# Editing an antibody Fv against a DUF4351 protein

The target is a DUF4351 domain-containing protein from *Fimbriiglobus ruber*.

Target sequence: MEMTESQVVNEWISRGEARGRLVGRRQSLLRLLTKRFSGAVPDEVVRFINEQESPEVLDHWFDAAVEVYTFPQFLAVLKM

Starting Fv: VH: EVQLVQSGAEVKKPGESLKISCKGSGYTFALYQMHWVRQAPGQRLEWMGSIYEVIGFTAYNQKFKDRFVFSLDTSVSTAYLQISSLKAEDTAVYYCARYDPAGLDYWGQGTTVTVSS VL: DIQMTQSPSSVSASVGDRVTITCSASQGVGRGVNWYQQKPGKAPKLLIYHASSLQSGVPSRFSGSGSGTDFTLTISSLQPEDFATYYCQYAGNFPFTFGGGTKLEIK

Modelled complex:
């Protein structure tokens, strides 16, 4: 099934906006971790967060990063 | 029930190597951080580091980054601590301990290592 | 690295006494402090996590308090089985560090 040129352009914009929101969630989470736990987030953790494609999982991780008391406790949440 | 069972006591000479095992049961081994803690005779507990399969993460206390290597074999639910080039100061009890949001909640029974000439 | 200064280094007390052990962190650590009990020849046992949360199976006579730099472990009514060494631990981020320990002797 062929798409019109207008449909192709609209799909590109929609995908760009979804990716932008995903990047924003990742960046907000990493910023939160840095501020709460005083220091650079380890590269392995940065990579793991940046590989997450689910905005719902990233929101869950963000909520956890607000609620936990310690960085290792946050790491335990990442198994999901 | 969660259990961590460590390999038996070791008596070694300086310059030798050893590998302590820590077998976990009663939980999904690969989903939890494993930590290593040592205690020299009459001394305080000393955190050595942690290993976490989920994110491919290993953290060492800088004191132990040289001769101490953590590894996991999740297929047999076992963590390992390898110590090379043993010194008399390595004489201690070595513990593995599982981390859960409640801290180091389950500990192995300890492995006594004696390094003497 | 965070240093944990624990006091007293030892205490001798009678059954029924209230005992307080303190730890000071070298800088603010929020609630990232745990407490452990260790009996001779045994692995440590987690008592308190996140400064004040009681671990499952630990008697309610144990309590923890503090935030920031100053933390306490309290035993409200000392029992004979509480003879042990007690350790505080910084666990807010890596590396973890332990206090020097407090040896509790029962008179």
């Amino acid at each position: 099934m062929e798409m019109t040129e207008s449909q192709v352009v609209n799909e590109w914009i929609s995908r760009g906006e979804a990716r932008g929101r995903l990047v924003g969630r990742r960046q907000s989470l990493l910023r939160l971790l840095t501020k709460r736990f005083s220091g650079a987030v380890p590269d392995e953790v940065v990579r793991f967060i940046n590989e997450q494609e689910s905005p719902e999982v990233l929101d869950h991780w963000f909520d956890a990063a607000v609620e936990v008391y310690t960085f290792p406790q946050f790491l335990a949440v990442l198994k999901m | 029930e969660v259990q961590l069972v460590q390999s038996g006591a070791e008596v070694k000479k300086p310059g030798e190597s050893l590998k302590i095992s820590c077998k976990g049961s009663g939980y999904t081994f690969a989903l939890y951080q494993m930590h290593w803690v040592r205690q020299a005779p009459g001394q305080r507990l000393e955190w050595m580091g942690s290993i976490y399969e989920v994110i491919g993460f290993t953290a060492y206390n800088q004191k132990f980054k040289d001769r101490f290597v953590f590894s996991l074999d999740t297929s047999v639910s076992t963590a390992y601590l390898q110590i090379s080039s043993l010194k008399a100061e390595d004489t201690a009890v070595y513990y593995c301990a599982r981390y859960d949001p409640a801290g180091l909640d389950y500990w192995g029974q300890g492995t006594t290592v004696t390094v003497s000439s | 690295d965070i240093q944990m200064t624990q006091s007293p280094s030892s205490v001798s007390a009678s059954v029924g006494d209230r005992v307080t052990i303190t730890c000071s962190a070298s800088q603010g650590v929020g609630r990232g402090v745990n407490w452990y009990q260790q009996k001779p020849g045994k692995a440590p046992k987690l008592l308190i996590y996140h400064a004040s949360s009681l671990q499952s199976g630990v008697p309610s006579r144990f309590s923890g308090s503090g935030s920031g730099t100053d933390f306490t472990l309290t035993i409200s009514s000392l029992q004979p089985e509480d003879f042990a060494t007690y350790y505080c631990q910084y666990a807010g981020n890596f590396p973890f560090t332990f206090g020097g320990g407090t040896k509790l002797e029962i008179k």

All structures and outcomes here are a model's predictions, plausible but untested by experiment.

## HC CDR3 at target Gln73

The first variant is HC Leu31Lys + Tyr99Arg + Pro101Leu (HC and LC are the binder's heavy and light chains, each numbered sequentially). HC Leu31 rests against target Lys79, and HC Pro101 against Gln73. HC Tyr99 lies across target Pro72 and Gln73, hydrogen bonding to Thr70 and the Gln73 backbone.

This variant ranks far lower than the starting Fv, which remains the parent sequence. The model cannot place it reliably, so blaming the loss of the well-connected tyrosine is only an inference.

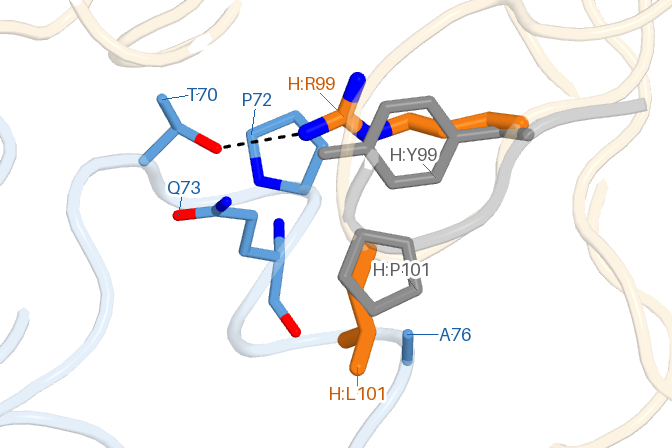
HC Tyr99Arg + Pro101Leu near target Thr70, Pro72 and Gln73, with old side chains gray, new ones orange and target residues blue. Each close-up shows one of several predicted models, with close polar atoms joined by dashes; the description keeps to bonds found in a majority of the models.

HC Gly56Ser + Pro101Lys replaces a CDR2 glycine that grazes target Glu44, along with the proline against target Gln73.

Computed binding goes up, and both edits enter the parent sequence. The serine still only grazes Glu44, while the lysine brushes target Gln73 and Ala76. These light contacts do not explain the gain.

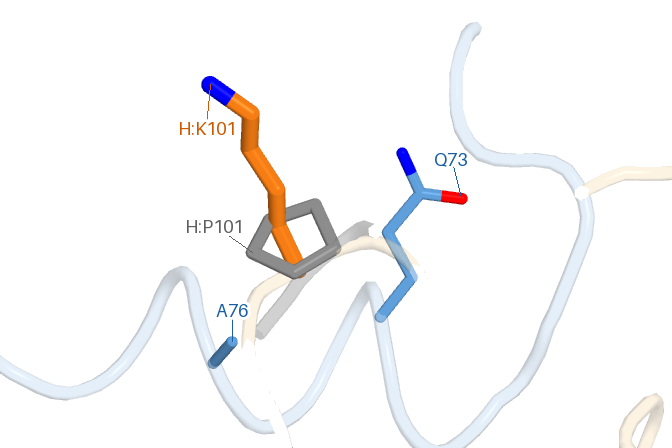
HC Pro101Lys beside target Gln73 and Ala76.

## HC CDR2 at target Pro42 and Glu44

HC Ser56Pro + Phe57Ile changes that serine beside target Glu44 and a ring that lies against target Pro42, Glu44 and Leu75.

The result is a far poorer predicted binder and is set aside. The proline makes little contact, and the new isoleucine keeps Pro42 and Glu44 but misses Leu75. HC Ile55 picks up target Glu44, while LC Arg31 loses target Tyr69 and LC Phe94 loses target Phe71. Isoleucine may be too short to span the patch, and proline may also strain the loop.

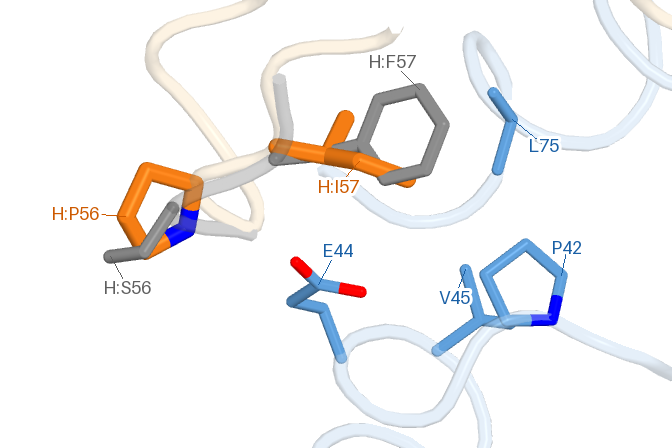
HC Ser56Pro + Phe57Ile near target Pro42, Glu44 and Leu75.

HC Leu31Lys + HC Phe57Val + LC Arg31Lys replaces the same ring, the leucine on target Lys79 and a CDR1 arginine on target Tyr69.

It ranks lower, so the parent sequence stays. LC Lys31 holds on to Tyr69, but HC Lys31 only skims Lys79, perhaps through charge repulsion. HC Val57 retains just target Glu44, and LC Phe94 again loses target Phe71. Both branched replacements cover less of the target than the ring does.

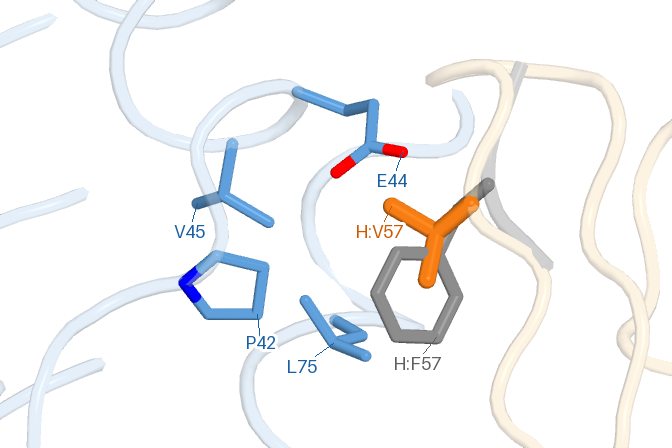
HC Phe57Val near target Pro42, Glu44 and Leu75.

## The loops around target Pro72 and Leu75

HC Tyr99Val + LC Ala91Gln edits both CDR3 loops. The tyrosine engages target Thr70, Pro72 and Gln73, whereas the alanine scarcely reaches Thr70 and Pro72.

Computed binding drops sharply, and neither edit is kept. Valine finds no stable contact, and glutamine touches no more than alanine did. HC Ile55 also loses target Leu75, and LC His50 its hydrogen bond to target Gln73. Valine probably lacks both the reach and the polar tip this site calls for.

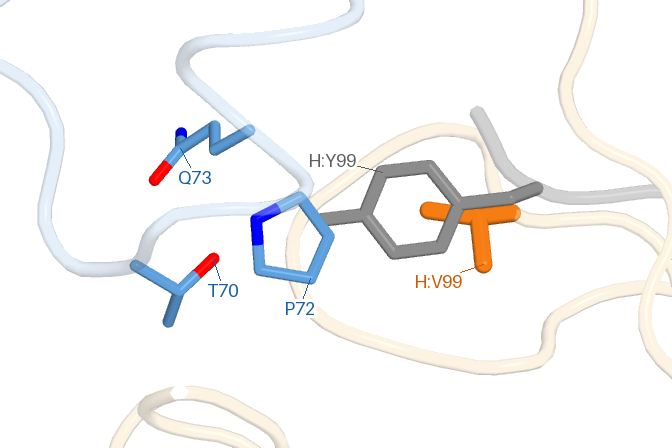
HC Tyr99Val beside target Thr70, Pro72 and Gln73.

HC Tyr52Asp + Tyr99Asp replaces that CDR3 tyrosine and one in CDR2 that presses on target Leu75 and hydrogen bonds to its backbone.

By the model, this variant is much less likely to bind, and it is dropped. No dependable binding geometry emerges. Short, charged aspartates are presumably poor substitutes for rings covering largely nonpolar surface.

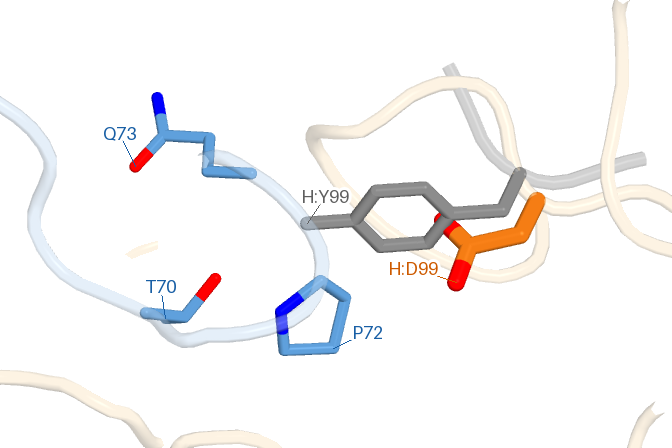
HC Tyr99Asp beside target Thr70, Pro72 and Gln73.

HC Gln33Met + LC Phe96Val alters two partners of target Pro72: the CDR1 glutamine hydrogen bonds to its backbone, and the CDR3 phenylalanine sits against it.

The pair is predicted to be beneficial and joins the parent sequence. HC Met33 lies against target Leu75, while LC Val96 has no lasting contact. HC Ile55 gains a backbone hydrogen bond with target Arg47, and HC Tyr99 loses its bond to target Thr70. Methionine's nonpolar packing may outweigh the losses, though neither edit is tested alone.

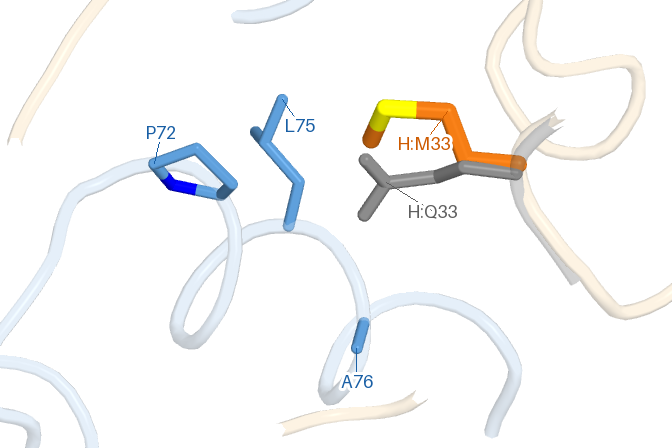
HC Gln33Met near target Pro72, Leu75 and Ala76.

HC Phe57Tyr + HC Ala102Arg + LC Val96Phe adds a hydroxyl to the ring on target Pro42, Glu44 and Leu75, and changes two CDR3 residues that lack stable target contacts.

This is a better predicted binder and becomes the parent sequence. HC Tyr57 keeps the ring's partners, and HC Arg102 does not settle on the target. The restored LC Phe96 meets target Pro72, as HC Met33 now does, although HC Ile55 loses target Leu75 and LC Phe94 loses target Phe71. Fuller enclosure of Pro72 is a plausible reason, but no single edit can take the credit.

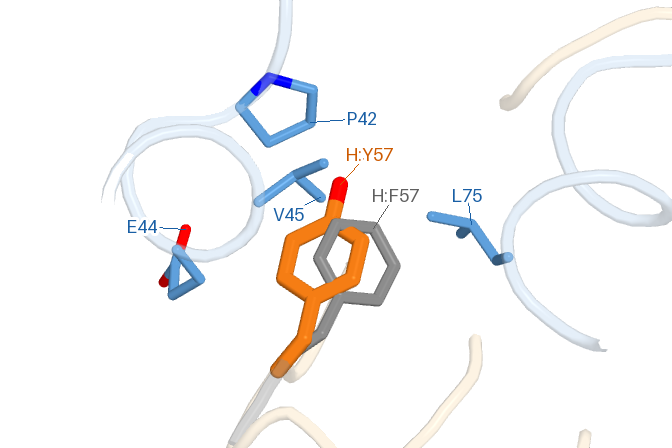
HC Phe57Tyr near target Pro42, Glu44 and Leu75.

## The target helix from Leu75 to Lys79

HC Tyr52Lys + HC Val54Arg + LC Asn93Arg replaces the tyrosine on target Leu75, a valine on target Lys79, and an asparagine that touches target Phe71 and hydrogen bonds to the Phe37 backbone.

The combination is predicted to be strongly deleterious and is discarded. Its position on the target is uncertain. Added positive charge near Lys79 may compound the loss of packing and hydrogen bonds.

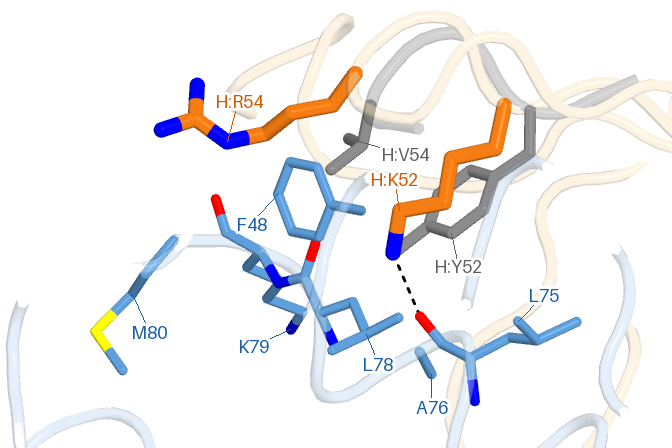
HC Tyr52Lys + Val54Arg near target Phe48, Leu75 and Lys79.

In HC Tyr52Arg + LC Arg31Glu, the outgoing residues contact target Leu75 and Tyr69, respectively.

The variant ranks far lower, leaving the parent sequence in place. The model finds no convincing complex. Arginine can donate hydrogen bonds, but its charge probably suits a leucine neighbor poorly, and the LC charge reversal may also contribute.

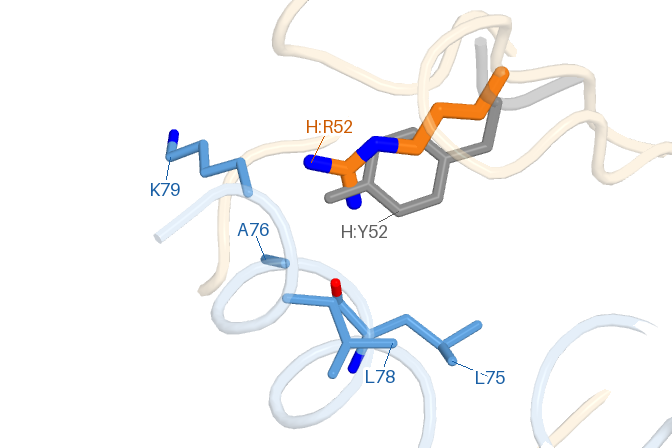
HC Tyr52Arg, overlaid on the parent sequence's pose, near target Leu75 and Lys79.

HC Tyr52Phe + Tyr99Asn removes the hydroxyl from the tyrosine bonded to target Leu75 and replaces the ring on target Pro72 and Gln73.

Computed binding falls steeply, so the edits are left behind. HC Phe52 still rests on Leu75 but lacks the hydrogen bond, and HC Asn99 only brushes Pro72. Either loss could account for the fall.

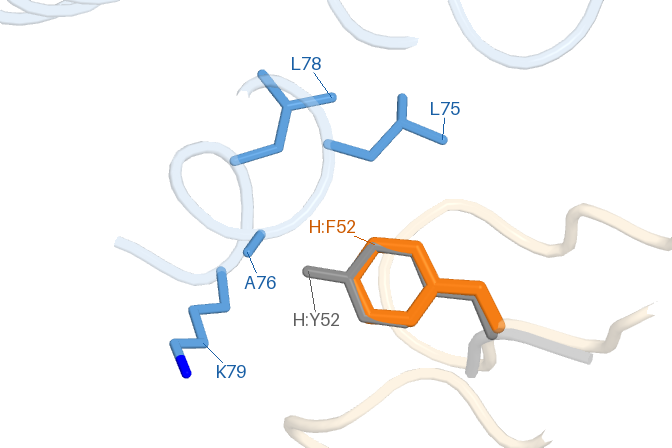
HC Tyr52Phe beside target Leu75, Ala76 and Leu78.

HC Leu31Ile + Met33Asp edits CDR1, where the leucine meets target Lys79 and the methionine nestles against target Pro72, Leu75 and Ala76.

A much poorer predicted binder results, and it is not kept. Isoleucine preserves the Lys79 contact, but aspartate makes no stable contact. The likelier cause is therefore a short, charged side chain facing a nonpolar patch.

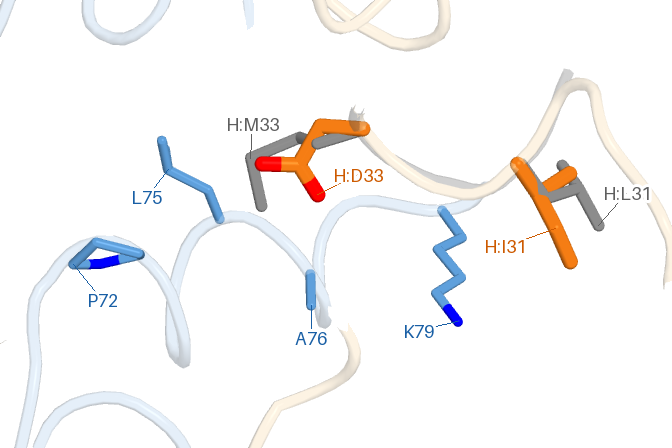
HC Leu31Ile + Met33Asp near target Pro72, Leu75, Ala76 and Lys79.

HC Tyr52Gly + Tyr57Lys replaces both CDR2 rings on target Leu75, the second of which also covers target Pro42 and Glu44.

The model rates binding far less likely, and the parent sequence stands. There is no trustworthy structure to inspect, but the edits probably strip away much of the cover over Leu75.

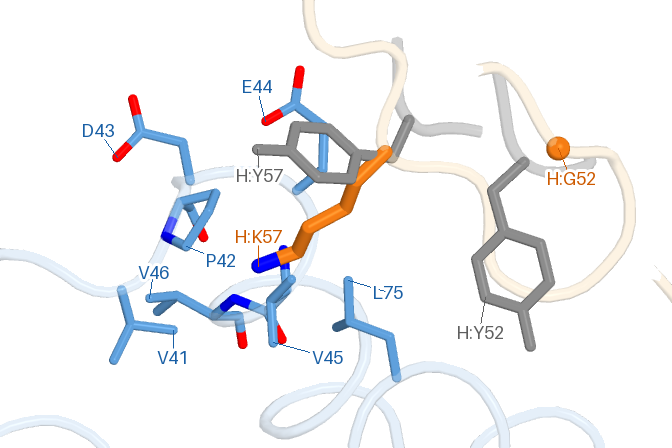
HC Tyr52Gly + Tyr57Lys, overlaid on the parent sequence's pose, near target Pro42, Glu44 and Leu75.

## Between HC CDR2 and LC CDR3

HC Tyr52Val + LC Phe96Pro exchanges the rings on target Leu75 and Pro72 for smaller nonpolar residues.

This variant ranks much lower and is dropped. The model cannot settle on a placement. Nonpolar character alone seems insufficient, though proline could also distort the LC loop.

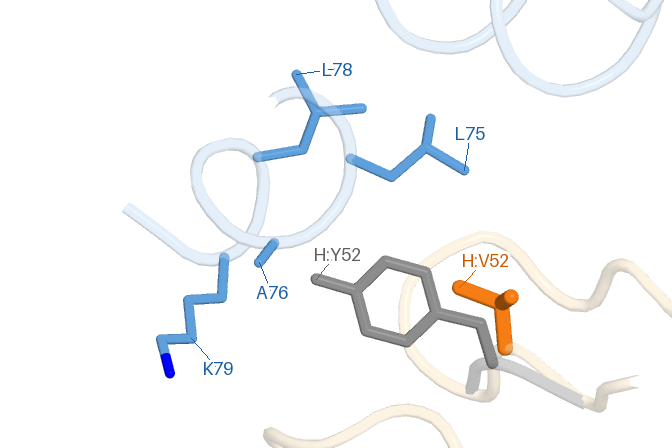
HC Tyr52Val, overlaid on the parent sequence's pose, near target Leu75 and Leu78.

HC Tyr52Met + LC Gly92Ser + LC Phe94Asp changes the tyrosine on target Leu75, a glycine sharing a backbone-to-backbone hydrogen bond with target Phe71, and a ring on target Pro72 and Leu75.

The edits are predicted to be highly deleterious and are not carried forward. Serine keeps the backbone bond, but aspartate disengages and HC Met52 only grazes target Ala76. The binder shifts: HC Ile55 gains target Leu75 and Ala76, and HC Tyr57 gains Pro72, while HC Leu31 and Val54 leave target Lys79 and HC Met33 leaves Leu75. The two replaced rings may help fix the binder's orientation.

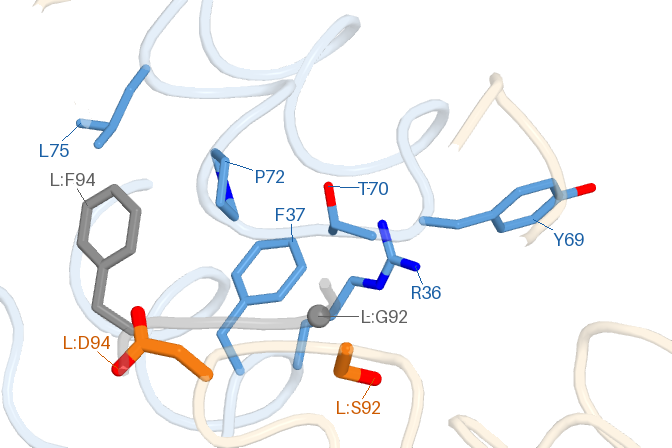
LC Gly92Ser + Phe94Asp near target Phe37, Thr70, Pro72 and Leu75.

HC Tyr32Ser + Tyr52Gly replaces a CDR1 tyrosine that skims target Lys79 and the tyrosine bonded to target Leu75.

Computed binding goes far down, and the parent sequence is unchanged. Serine still skims Lys79, while glycine has no stable contact. HC Val54 gains target Phe48 and HC Ile55 gains target Glu44 and Val45, but HC Met33 loses target Pro72 and Leu75. This suggests that HC Tyr52 also supports the methionine's packing.

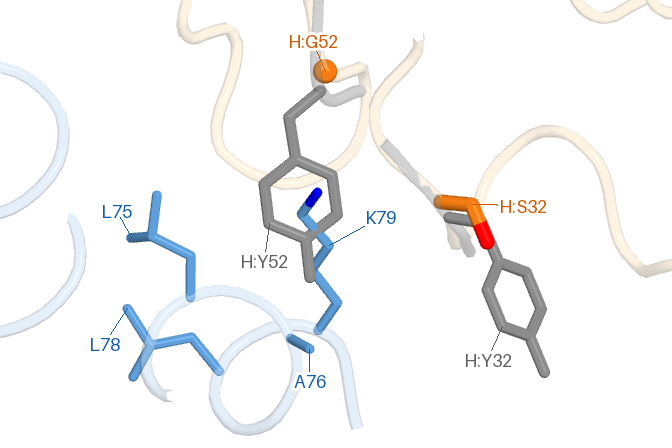
HC Tyr32Ser + Tyr52Gly near target Leu75, Ala76 and Lys79.

HC Tyr52Phe + LC Asn93Asp makes small changes to two residues that hydrogen bond to the target backbone, at Leu75 and Phe37 respectively.

The variant ranks far lower and is set aside. Both bonds vanish, leaving phenylalanine loosely against target Leu75 and Leu78, and aspartate loosely against target Phe71 and Pro72. HC Val54 gains target Phe48, and HC Lys101 a backbone hydrogen bond with Gln73. However, HC Met33, HC Tyr99 and LC Arg31 lose their packing against target Pro72, Gln73 and Tyr69, respectively. Similar shape apparently cannot make up for missing hydrogen bond donors.

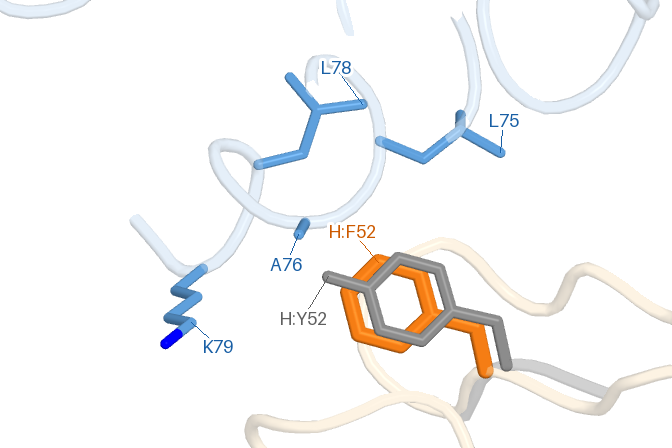
HC Tyr52Phe beside target Leu75, Leu78 and Lys79.

## The whole interface

The best design carries HC Gln33Met + Gly56Ser + Phe57Tyr + Pro101Lys + Ala102Arg, with the LC back at its starting sequence. It is a far better predicted binder than the starting Fv, and its interface is modeled with confidence.

Final Fv: VH: EVQLVQSGAEVKKPGESLKISCKGSGYTFALYMMHWVRQAPGQRLEWMGSIYEVISYTAYNQKFKDRFVFSLDTSVSTAYLQISSLKAEDTAVYYCARYDKRGLDYWGQGTTVTVSS VL: DIQMTQSPSSVSASVGDRVTITCSASQGVGRGVNWYQQKPGKAPKLLIYHASSLQSGVPSRFSGSGSGTDFTLTISSLQPEDFATYYCQYAGNFPFTFGGGTKLEIK

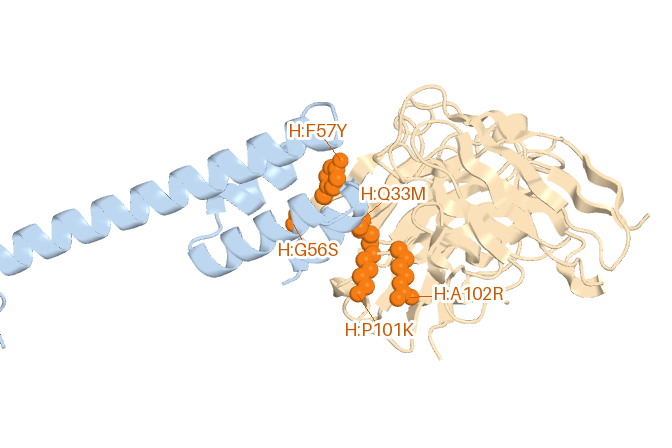
The final complex, with the target pale blue, the binder pale orange and side chains that differ from the start as orange spheres.

The predictions favor aromatic and nonpolar side chains around target Pro72 and Leu75: methionine at HC 33, phenylalanines at LC 94 and 96, and a ring at HC 57 that reaches from target Pro42 and Glu44 to Leu75. They also favor hydrogen bonds to the target backbone, from HC Tyr52 to Leu75, HC Tyr99 to Gln73, LC Gly92 to Phe71 and LC Asn93 to Phe37. At the rim, HC Leu31 and Val54 meet target Lys79, HC Ile55 covers target Phe48 and Leu78, and LC Arg31 and His50 flank target Tyr69.

Added positive charge appears tolerated at HC 101 and 102, which make little contact. The predictions argue against putting charge into the nonpolar center, shrinking the HC rings or removing hydrogen bond donors. Every variant that replaces HC Tyr52 or Tyr99 ranks far lower, and although each carries other edits too, the pattern favors keeping both tyrosines.